Target, the DUF4224 domain-containing protein from Nitrosomonas: MSIFLTKEELFEMTERQIPSKQIEWLINRGYKYDVTAGGKVLVLRDYVKMRFGMPVDDKQFNKTEPDFSSL

Starting nanobody, numbered sequentially along the chain: QVQLQESGGGLVQTGGSLRLSCKASGRFSSIKIAAWSRQAPGKQREFVASILFVLDSTYYSGSVKGRFTVSRDNAKETVYLQMNDLKPEDSAVYYCAASFGPPRADDIGEYDYWGRGTQVTVSS

Backbone model:
């Protein structure tokens, strides 16, 4: 299983098919993401779980925003 | 906006089963996470279970893990709570909640939309 959201999961999350619209959605809601040189939008699966307070697998280095208490 | 309506509560004997439904009207496709909570008389409302829609990831309180299953049906715009092996301590008003953004799954105070609740009573 990829460490990133699938294309289908990204569509369900953003309700967008076009990468630039997906990025706009992510920016507007404060999500961390990355983009490949080929324009593919990358969002870590465990980051999304953590964002919603869901259990994550410790072996996957799932700490993406380590000090939320100071924000 | 979304409105939530719970159904499926009732009276059941210890060891029995019930399935609760939470019908959403309005913008179901915008829901990112849904949860069930419950409140018994004289007690604080407590987290029961949640489902993160995009990943179908589920999370359960320790008291219900292994007995309850949360799920969703997008075509029916409904979230379910299957409750098996019911115990008298499960008696409560059960509430459905939903959010369009990321609350913490187990922090019922962070959910934006709430139903009116459905009573579950488990007799000895």
């Amino acid at each position: 299983m990829s460490i990133f959201l699938t294309k289908e999961e990204l569509f369900e999350m953003t309700e967008r098919q076009i990468p630039s619209k997906q990025i706009e959605w992510l920016i507007n809601r404060g999500y961390k993401y990355d983009v490949t040189a080929g324009g593919k939008v990358l969002v870590l699966r465990d980051y999304v779980k953590m964002r919603f307070g869901m259990p994550v697998d410790d072996k996957q280095f799932n700490k993406t925003e380590p000090d939320f208490s100071s924000l | 906006q979304v409105q939530l309506q719970e159904s499926g509560g009732g009276l059941v004997q210890t060891g029995g089963s019930l399935r609760l439904s939470c019908k959403a009207s309005g913008r179901f496709s915008s829901i990112k996470i849904a949860a069930w909570s419950r409140q018994a008389p004289g007690k604080q409302r407590e987290f029961v279970a949640s489902i993160l829609f995009v990943l179908d990831s589920t999370y359960y309180s320790g008291s219900v893990k292994g007995r309850f299953t949360v799920s969703r049906d997008n075509a029916k715009e409904t979230v379910y709570l299957q409750m098996n092996d019911l115990k008298p301590e499960d008696s409560a008003v059960y509430y459905c909640a939903a959010s369009f953004g990321p609350p913490r799954a187990d922090d019922i105070g962070e959910y934006d939309y709430w139903g009116r609740g459905t009573q579950v009573t488990v007799s000895s």

All structures and binding effects described here are inferred by computation, not observed in experiments.

## Variant 1: I51L and G101Y

Combining I51L in CDR2 with G101Y in CDR3 gives a large predicted loss, so the starting design remains the template on which mutations are made. The binder's Ile51 has no steady target contact, and its Gly101 only grazes target Phe52. The variant cannot be placed reliably on the target. Glycine allows backbone turns that tyrosine disfavors, but a disturbance of CDR2 is also possible.

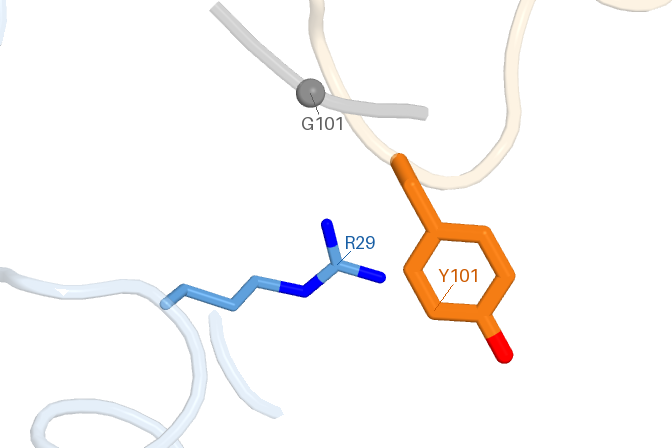
G101Y near target Arg29, with the old side chain in gray, the new one in orange and target residues in blue. Throughout, dashed lines are the polar contacts of just the one model drawn; the description keeps to bonds found in a majority of the models.

## Variant 2: P103V and R104K

With P103V and R104K in CDR3, the nanobody is a better predicted binder and becomes the template. Binder Pro103 packs against target Phe52, whereas valine only brushes it and Arg51. Binder Lys104 keeps the positive charge and, like arginine, makes marginal contact. Elsewhere, binder Lys32 gains packing on target Met13, while binder Leu55 loses it on target Glu9. These contacts offer no clear explanation for the gain.

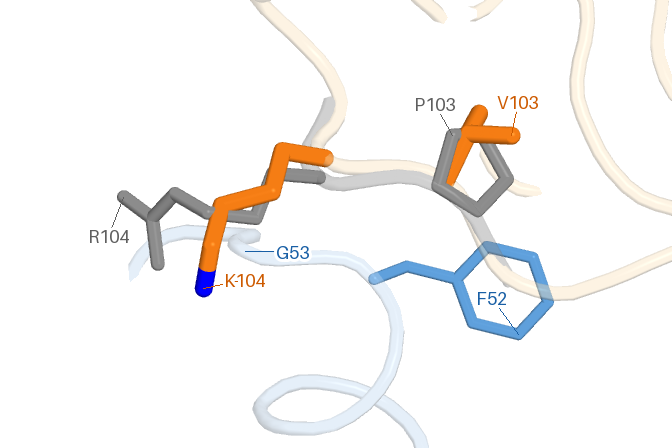
P103V and R104K beside target Phe52 and Gly53.

## Variant 3: K32Y and A105E

K32Y in CDR1 and A105E in CDR3 produce a much poorer predicted binder, and both are discarded. In the template, Lys32 forms a salt bridge with target Glu15, hydrogen-bonds to the Met13 backbone and lies against Met13, Trp25 and Phe52. Binder Ala105 makes a backbone hydrogen bond with target Phe52 and packs on Met54. The variant has no dependable pose, plausibly because tyrosine cannot supply lysine's charge, or because glutamate puts a charge against a nonpolar surface.

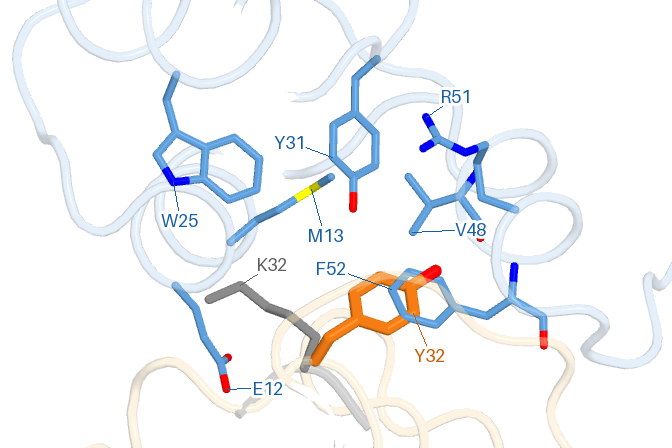
K32Y laid onto the template's pose, among target Met13, Trp25, Phe52 and their neighbors.

## Variant 4: K32R and Y59L

A predicted loss follows K32R and the CDR2 mutation Y59L, leaving the template unchanged. Binder Arg32 retains the hydrogen bond to the target's Met13 backbone and the packing on Phe52, but not the Glu15 salt bridge or the packing on Met13 and Trp25. Binder Ser30 also loses its hydrogen bond to Glu15. Since Leu59 still covers target Pro55, as tyrosine does, the visible damage is in CDR1, suggesting that lysine's shape matters along with its charge.

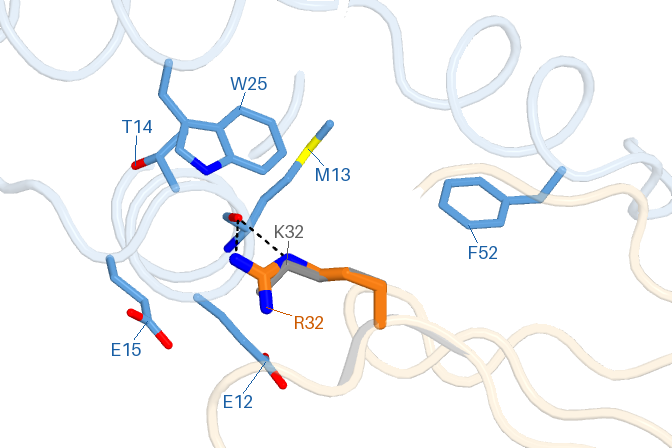
K32R near target Met13, Glu15, Trp25 and Phe52, with the old binder laid onto the new pose.

## Variant 5: F100R and P102D

The CDR3 pair F100R and P102D yields a predicted gain and is carried forward. Binder Phe100 has no steady contact, but Arg100 hydrogen-bonds through its backbone to target Arg29. Binder Pro102 offers only packing, on target Tyr31, Arg51 and Phe52. Aspartate still lies against both rings and adds a hydrogen bond to Tyr31 and a salt bridge with Arg51.

Binder Lys104 also gains a hydrogen bond to the target's Arg51 backbone, although Ser30 loses its bond to Glu15 and Lys32 its packing on Met13. A carboxylate suits this basic patch, but the contributions of the two mutations cannot be separated.

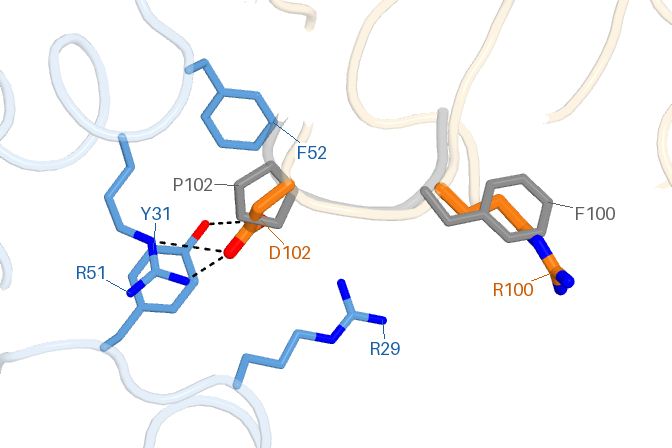
P102D and F100R with target Arg29, Tyr31, Arg51 and Phe52.

## Variant 6: S30H and T58W

S30H in CDR1 with T58W in CDR2 makes a poorer predicted binder and is set aside. Binder Ser30 reaches target Glu15 through a backbone hydrogen bond; histidine both hydrogen-bonds to that residue and packs against it. Binder Trp58, like threonine, hardly meets target Met54 and Pro55.

The surrounding contacts rearrange. Binder Lys76 replaces Arg72 as the salt-bridge partner of target Glu12, and binder Lys32 and Val54 gain packing on Trp25 and Glu12, respectively. However, Lys32 loses its bond to the target's Met13 backbone and binder Asp102 leaves Phe52, which may outweigh the additions.

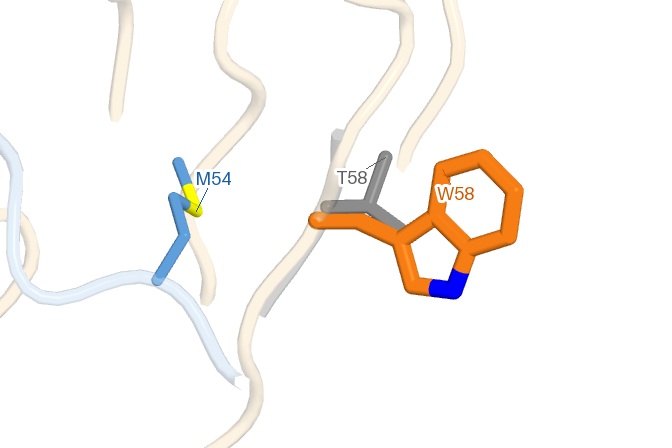
T58W beside target Met54.

## Variant 7: L52G and Y59F

Introducing L52G and Y59F into CDR2 causes a large predicted loss, and neither is kept. Binder Leu52 rests on target Phe52 and Met54, and binder Tyr59 on Pro55. No reliable complex emerges for the variant. Phenylalanine removes only a hydroxyl, whereas glycine removes an entire hydrophobic side chain and loosens the backbone, making L52G the likelier cause.

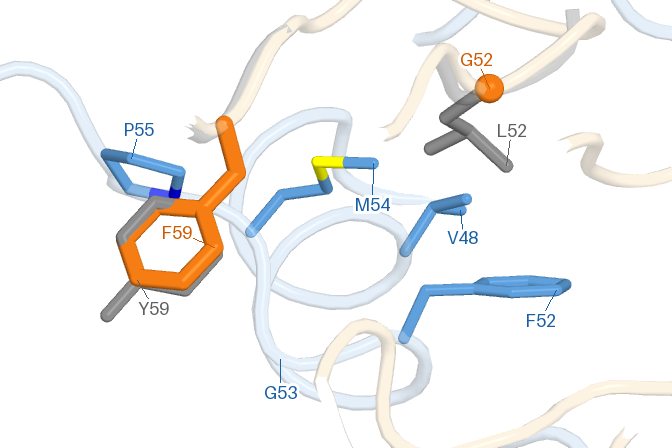
Y59F and L52G laid onto the template's pose, near target Phe52, Met54 and Pro55.

## Variant 8: V54Y and G101W

The variant carrying V54Y in CDR2 and G101W is a much poorer predicted binder, so the template stands. Binder Val54 packs on target Glu9 and Met13; tyrosine gives up Glu9 and spreads across Glu12, Met13, Val48 and Phe52. Binder Trp101 lies against target Arg29, which glycine only skims, and Asp102 gains packing on Arg51. The broader contact does not explain the loss, though either ring may strain its loop.

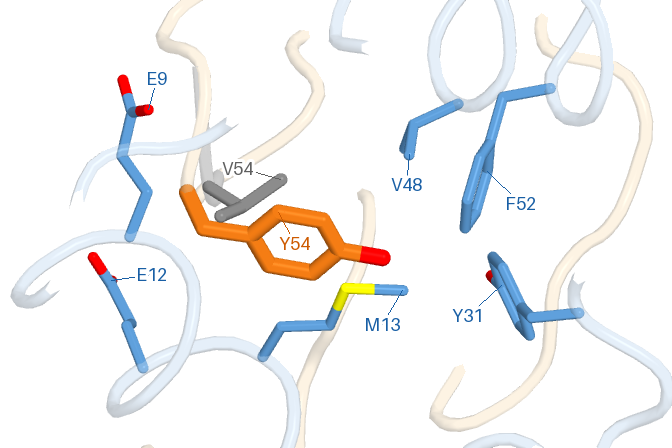
V54Y among target Glu9, Glu12, Met13, Val48 and Phe52.

## Variant 9: F28W and V103P

F28W in CDR1 and V103P, which restores the original proline, bring a predicted gain and enter the template. Neither aromatic residue at binder position 28 contacts the target steadily, and Pro103 only brushes target Phe52. The new interaction is next door, a salt bridge between binder Asp102 and target Arg29. Either mutation may act indirectly on loop shape. Since removing this proline also accompanies a gain in variant 2, no firm preference at position 103 follows.

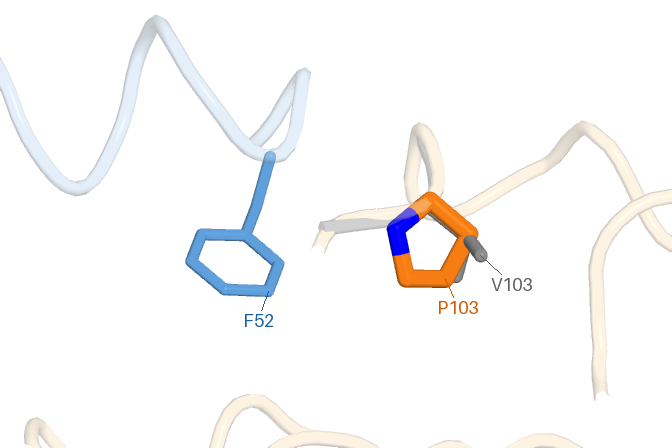
V103P next to target Phe52.

## Variant 10: S50G and L52I

A large predicted loss accompanies the CDR2 mutations S50G and L52I, which are dropped. Binder position 50 remains only faintly in touch with target Met54, and Ile52 packs on target Phe52 and Met54 as leucine does. Binder Tyr59 picks up Met54 while Ser57 loses it, and Lys104 gains packing on Phe52. Meanwhile, binder Asp102 loses its salt bridge with target Arg29 and its packing on Tyr31. Altered branching or added flexibility in CDR2 may therefore shift how CDR3 sits.

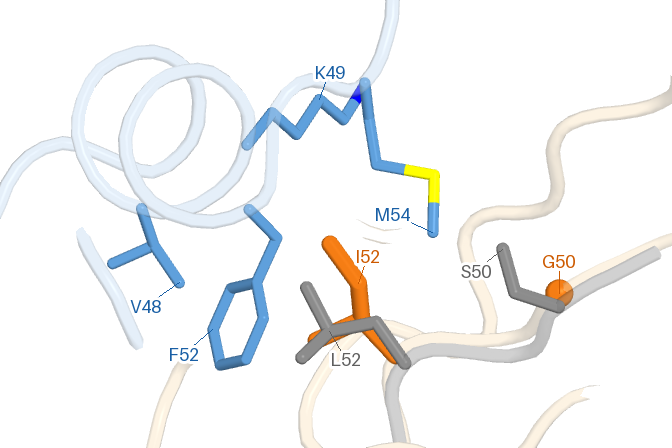
L52I and S50G near target Val48, Lys49, Phe52 and Met54.

## Variant 11: L52F and S57R

Pairing L52F with S57R in CDR2 gives a much poorer predicted binder, with no change to the template. Binder Leu52 and Ser57 both lie against target Met54, and the leucine also meets target Phe52. With both enlarged, the binding pose becomes uncertain. Crowding around the methionine is one possible reason, and arginine's charge near target Lys49 is another.

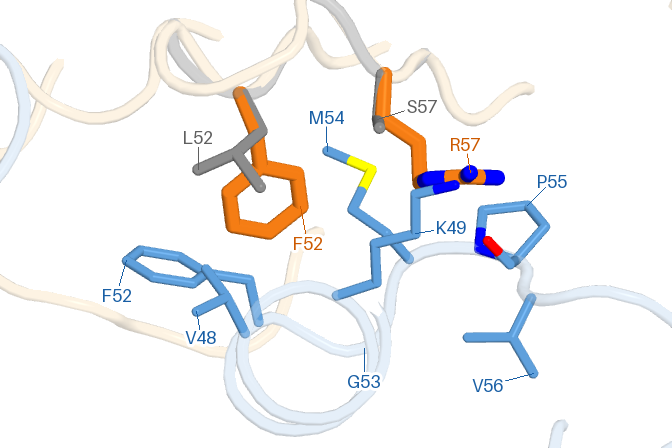
L52F and S57R laid onto the template's pose, beside target Lys49, Phe52 and Met54.

## Variant 12: Y59R and A105V

Y59R and A105V together incur a large predicted loss and are not retained. Binder Arg59 trades tyrosine's packing on target Pro55 for a hydrogen bond to the Gly53 backbone. Binder Val105 preserves the backbone bond with target Phe52 and extends its packing from Met54 to Phe52 and Gly53, but Lys104 loses a hydrogen bond to the target's Met50 backbone. The ring on Pro55 may be worth more than its polar replacement, or valine may hold CDR3 too far out.

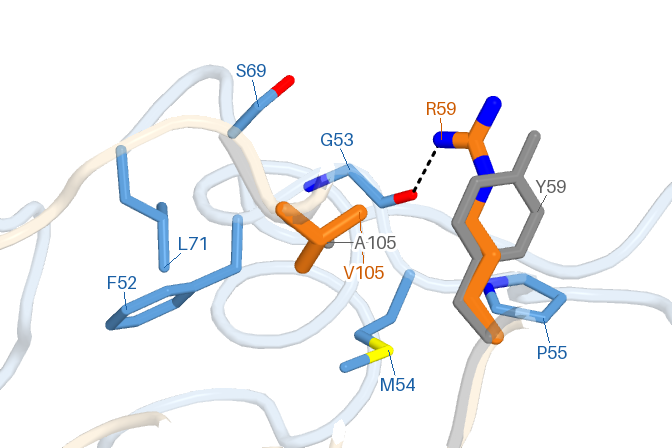
Y59R and A105V along target Phe52, Gly53, Met54 and Pro55.

## Variant 13: F53G and V54I

With F53G and V54I in CDR2, the nanobody is a far poorer predicted binder, and the template is kept. Binder Phe53 only grazes target Glu12, and glycine makes no steady contact. Binder Ile54 stays on target Met13 but moves from Glu9 to Glu12. Binder Lys32 gains packing on Met13 and loses it on Phe52, while the salt bridges from binder Arg27 to Glu15 and Arg72 to Glu12 disappear. Such scattered changes suggest that Phe53 supports the loop or that isoleucine displaces it.

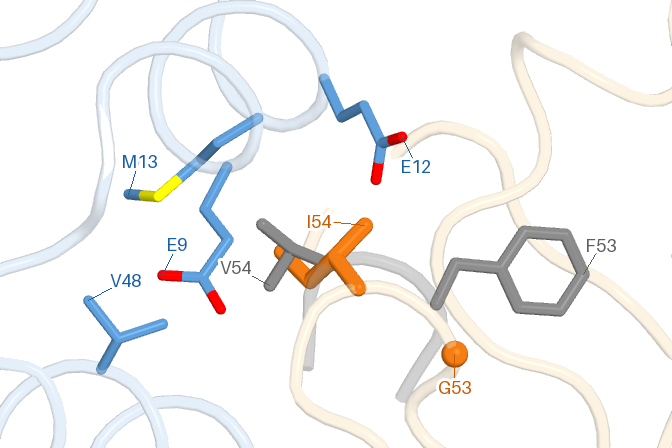
V54I and F53G near target Glu9, Glu12, Met13 and Val48.

## Variant 14: S30Y and T58D

The outcome of S30Y and T58D is a predicted loss, so neither is adopted. Both binder positions stay peripheral, with residue 30 just reaching target Glu15 and residue 58 just reaching Met54 and Pro55. Binder Lys32 gains a hydrogen bond to the target's Glu12 backbone, but binder Arg100 comes close to target Arg29. Repulsion between these arginines could contribute; the mutated residues' own contacts explain little.

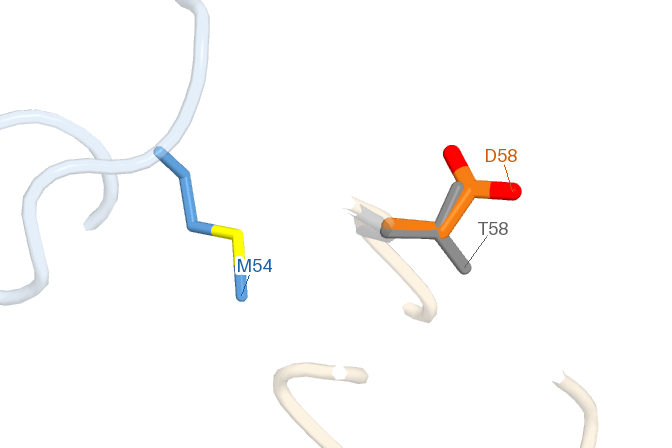
T58D beside target Met54.

## Variant 15: S29R and S57K

S29R in CDR1 and S57K result in a much poorer predicted binder and are rejected. Binder Ser29 hydrogen-bonds to target Glu15, and Ser57 packs on Met54. Although arginine could in principle pair with Glu15, the variant finds no convincing pose. As in variant 11, a long cationic side chain at binder position 57 may fit badly near target Met54 and Lys49, though neither variant tests this alone.

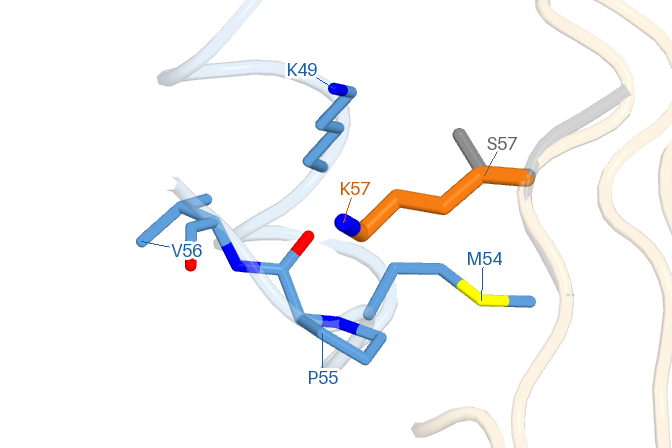
S57K laid onto the template's pose, near target Lys49, Met54, Pro55 and Val56.

## Variant 16: L52F and Y59D

L52F combined with Y59D shows a predicted loss, and the template carries on. The binder's new phenylalanine keeps leucine's contacts with target Phe52 and Met54 and adds Val48, while Asp59 still touches Pro55. Binder Lys32 and Val54 gain packing on Met13 and Glu12, respectively. However, binder Leu55 leaves target Val48, and Arg100 and Lys104 lose their hydrogen bonds to target Arg29 and Arg51. The ring can evidently be accommodated, which hints that S57R contributes to the larger loss in variant 11.

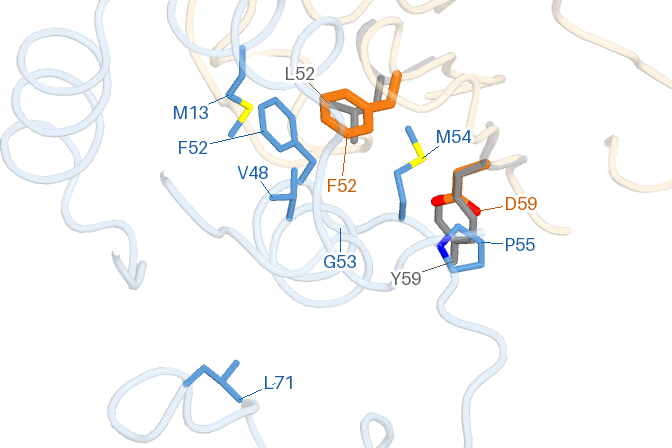
L52F and Y59D near target Val48, Phe52, Met54 and Pro55.

## Variant 17: L52W and V54Y

The aromatic pair L52W and V54Y leads to a large predicted loss and is abandoned. In the template, Leu52 fits against target Phe52 and Met54, and Val54 against Glu9 and Met13. The variant has no trustworthy pose. Two bulky rings so close together probably overfill the space that these compact aliphatic side chains occupy.

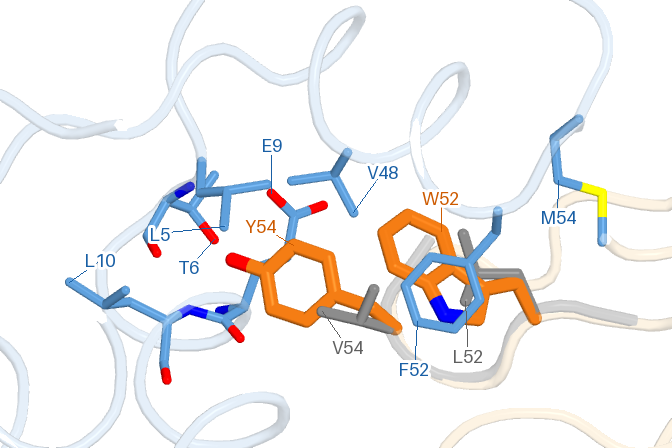
V54Y and L52W laid onto the template's pose, near target Glu9, Val48, Phe52 and Met54.

## Variant 18: S50H and F53Y

S50H and F53Y give a far poorer predicted binder, and the template is again unchanged. Binder Ser50 has only glancing contact with target Met54, as does Phe53 with Glu12, yet the variant cannot be positioned with confidence. Those slight contacts do not account for the result. Histidine's bulk or tyrosine's hydroxyl may instead disturb the structure of CDR2.

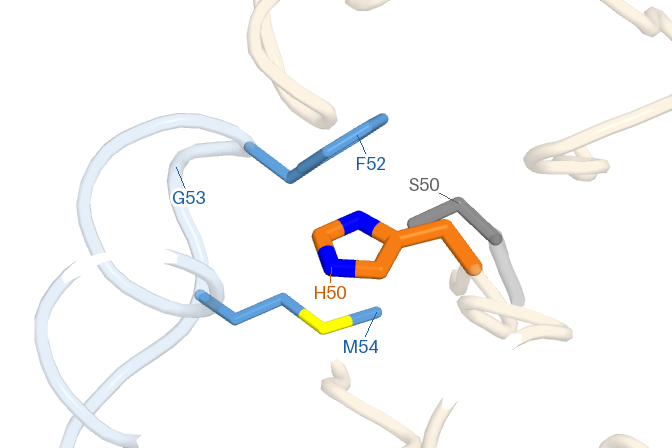
S50H near target Phe52, Gly53 and Met54.

## The resulting design

The best design is variant 9, which differs from the start by F28W, F100R, P102D and R104K. It is a much better predicted binder, with a confidently modelled interface.

Final sequence: QVQLQESGGGLVQTGGSLRLSCKASGRWSSIKIAAWSRQAPGKQREFVASILFVLDSTYYSGSVKGRFTVSRDNAKETVYLQMNDLKPEDSAVYYCAASRGDPKADDIGEYDYWGRGTQVTVSS

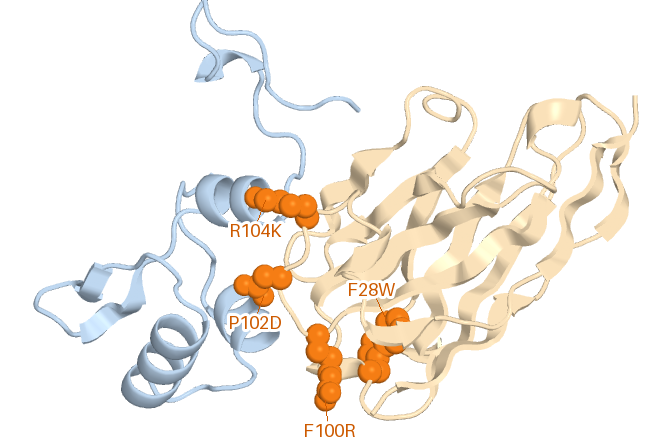
The final complex, with the target in pale blue, the binder in pale orange and side chains that differ from the start as orange spheres.

## What the target asks of a binder

The predictions favor compact side chains around the target's hydrophobic Phe52 and Met54. Binder Ile33 and Leu52 cover both, Ser57 and Ala105 lie against Met54, and Ala105 also hydrogen-bonds to the Phe52 backbone. Binder Val54 packs on target Glu9 and Met13, Leu55 on Glu9, Arg45, Val48 and Lys49, and the ring of Tyr59 on Pro55.

Around this center, they favor complementary charges. Target Glu15 is met by binder Arg27, Ser29 and Lys32, and Glu12 by framework Arg72. Lysine appears especially suited to position 32, where it also reaches the target's Met13 backbone and Phe52. The patch of target Arg29, Tyr31 and Arg51 suits an aspartate at binder position 102, flanked by the backbone of Arg100 bonding to Arg29 and by Lys104 bonding to the Met50 and Arg51 backbone.

The predictions disfavor aromatic replacements for binder Gly101, extra bulk at positions 54 and 105, long cationic residues at 57, and replacing Lys32, Leu52 or Tyr59. Even the lightly contacting Ser50 and Phe53 seem best preserved. Because every variant changes two residues, these preferences remain inferences, but added contact area is repeatedly no guarantee of a predicted gain.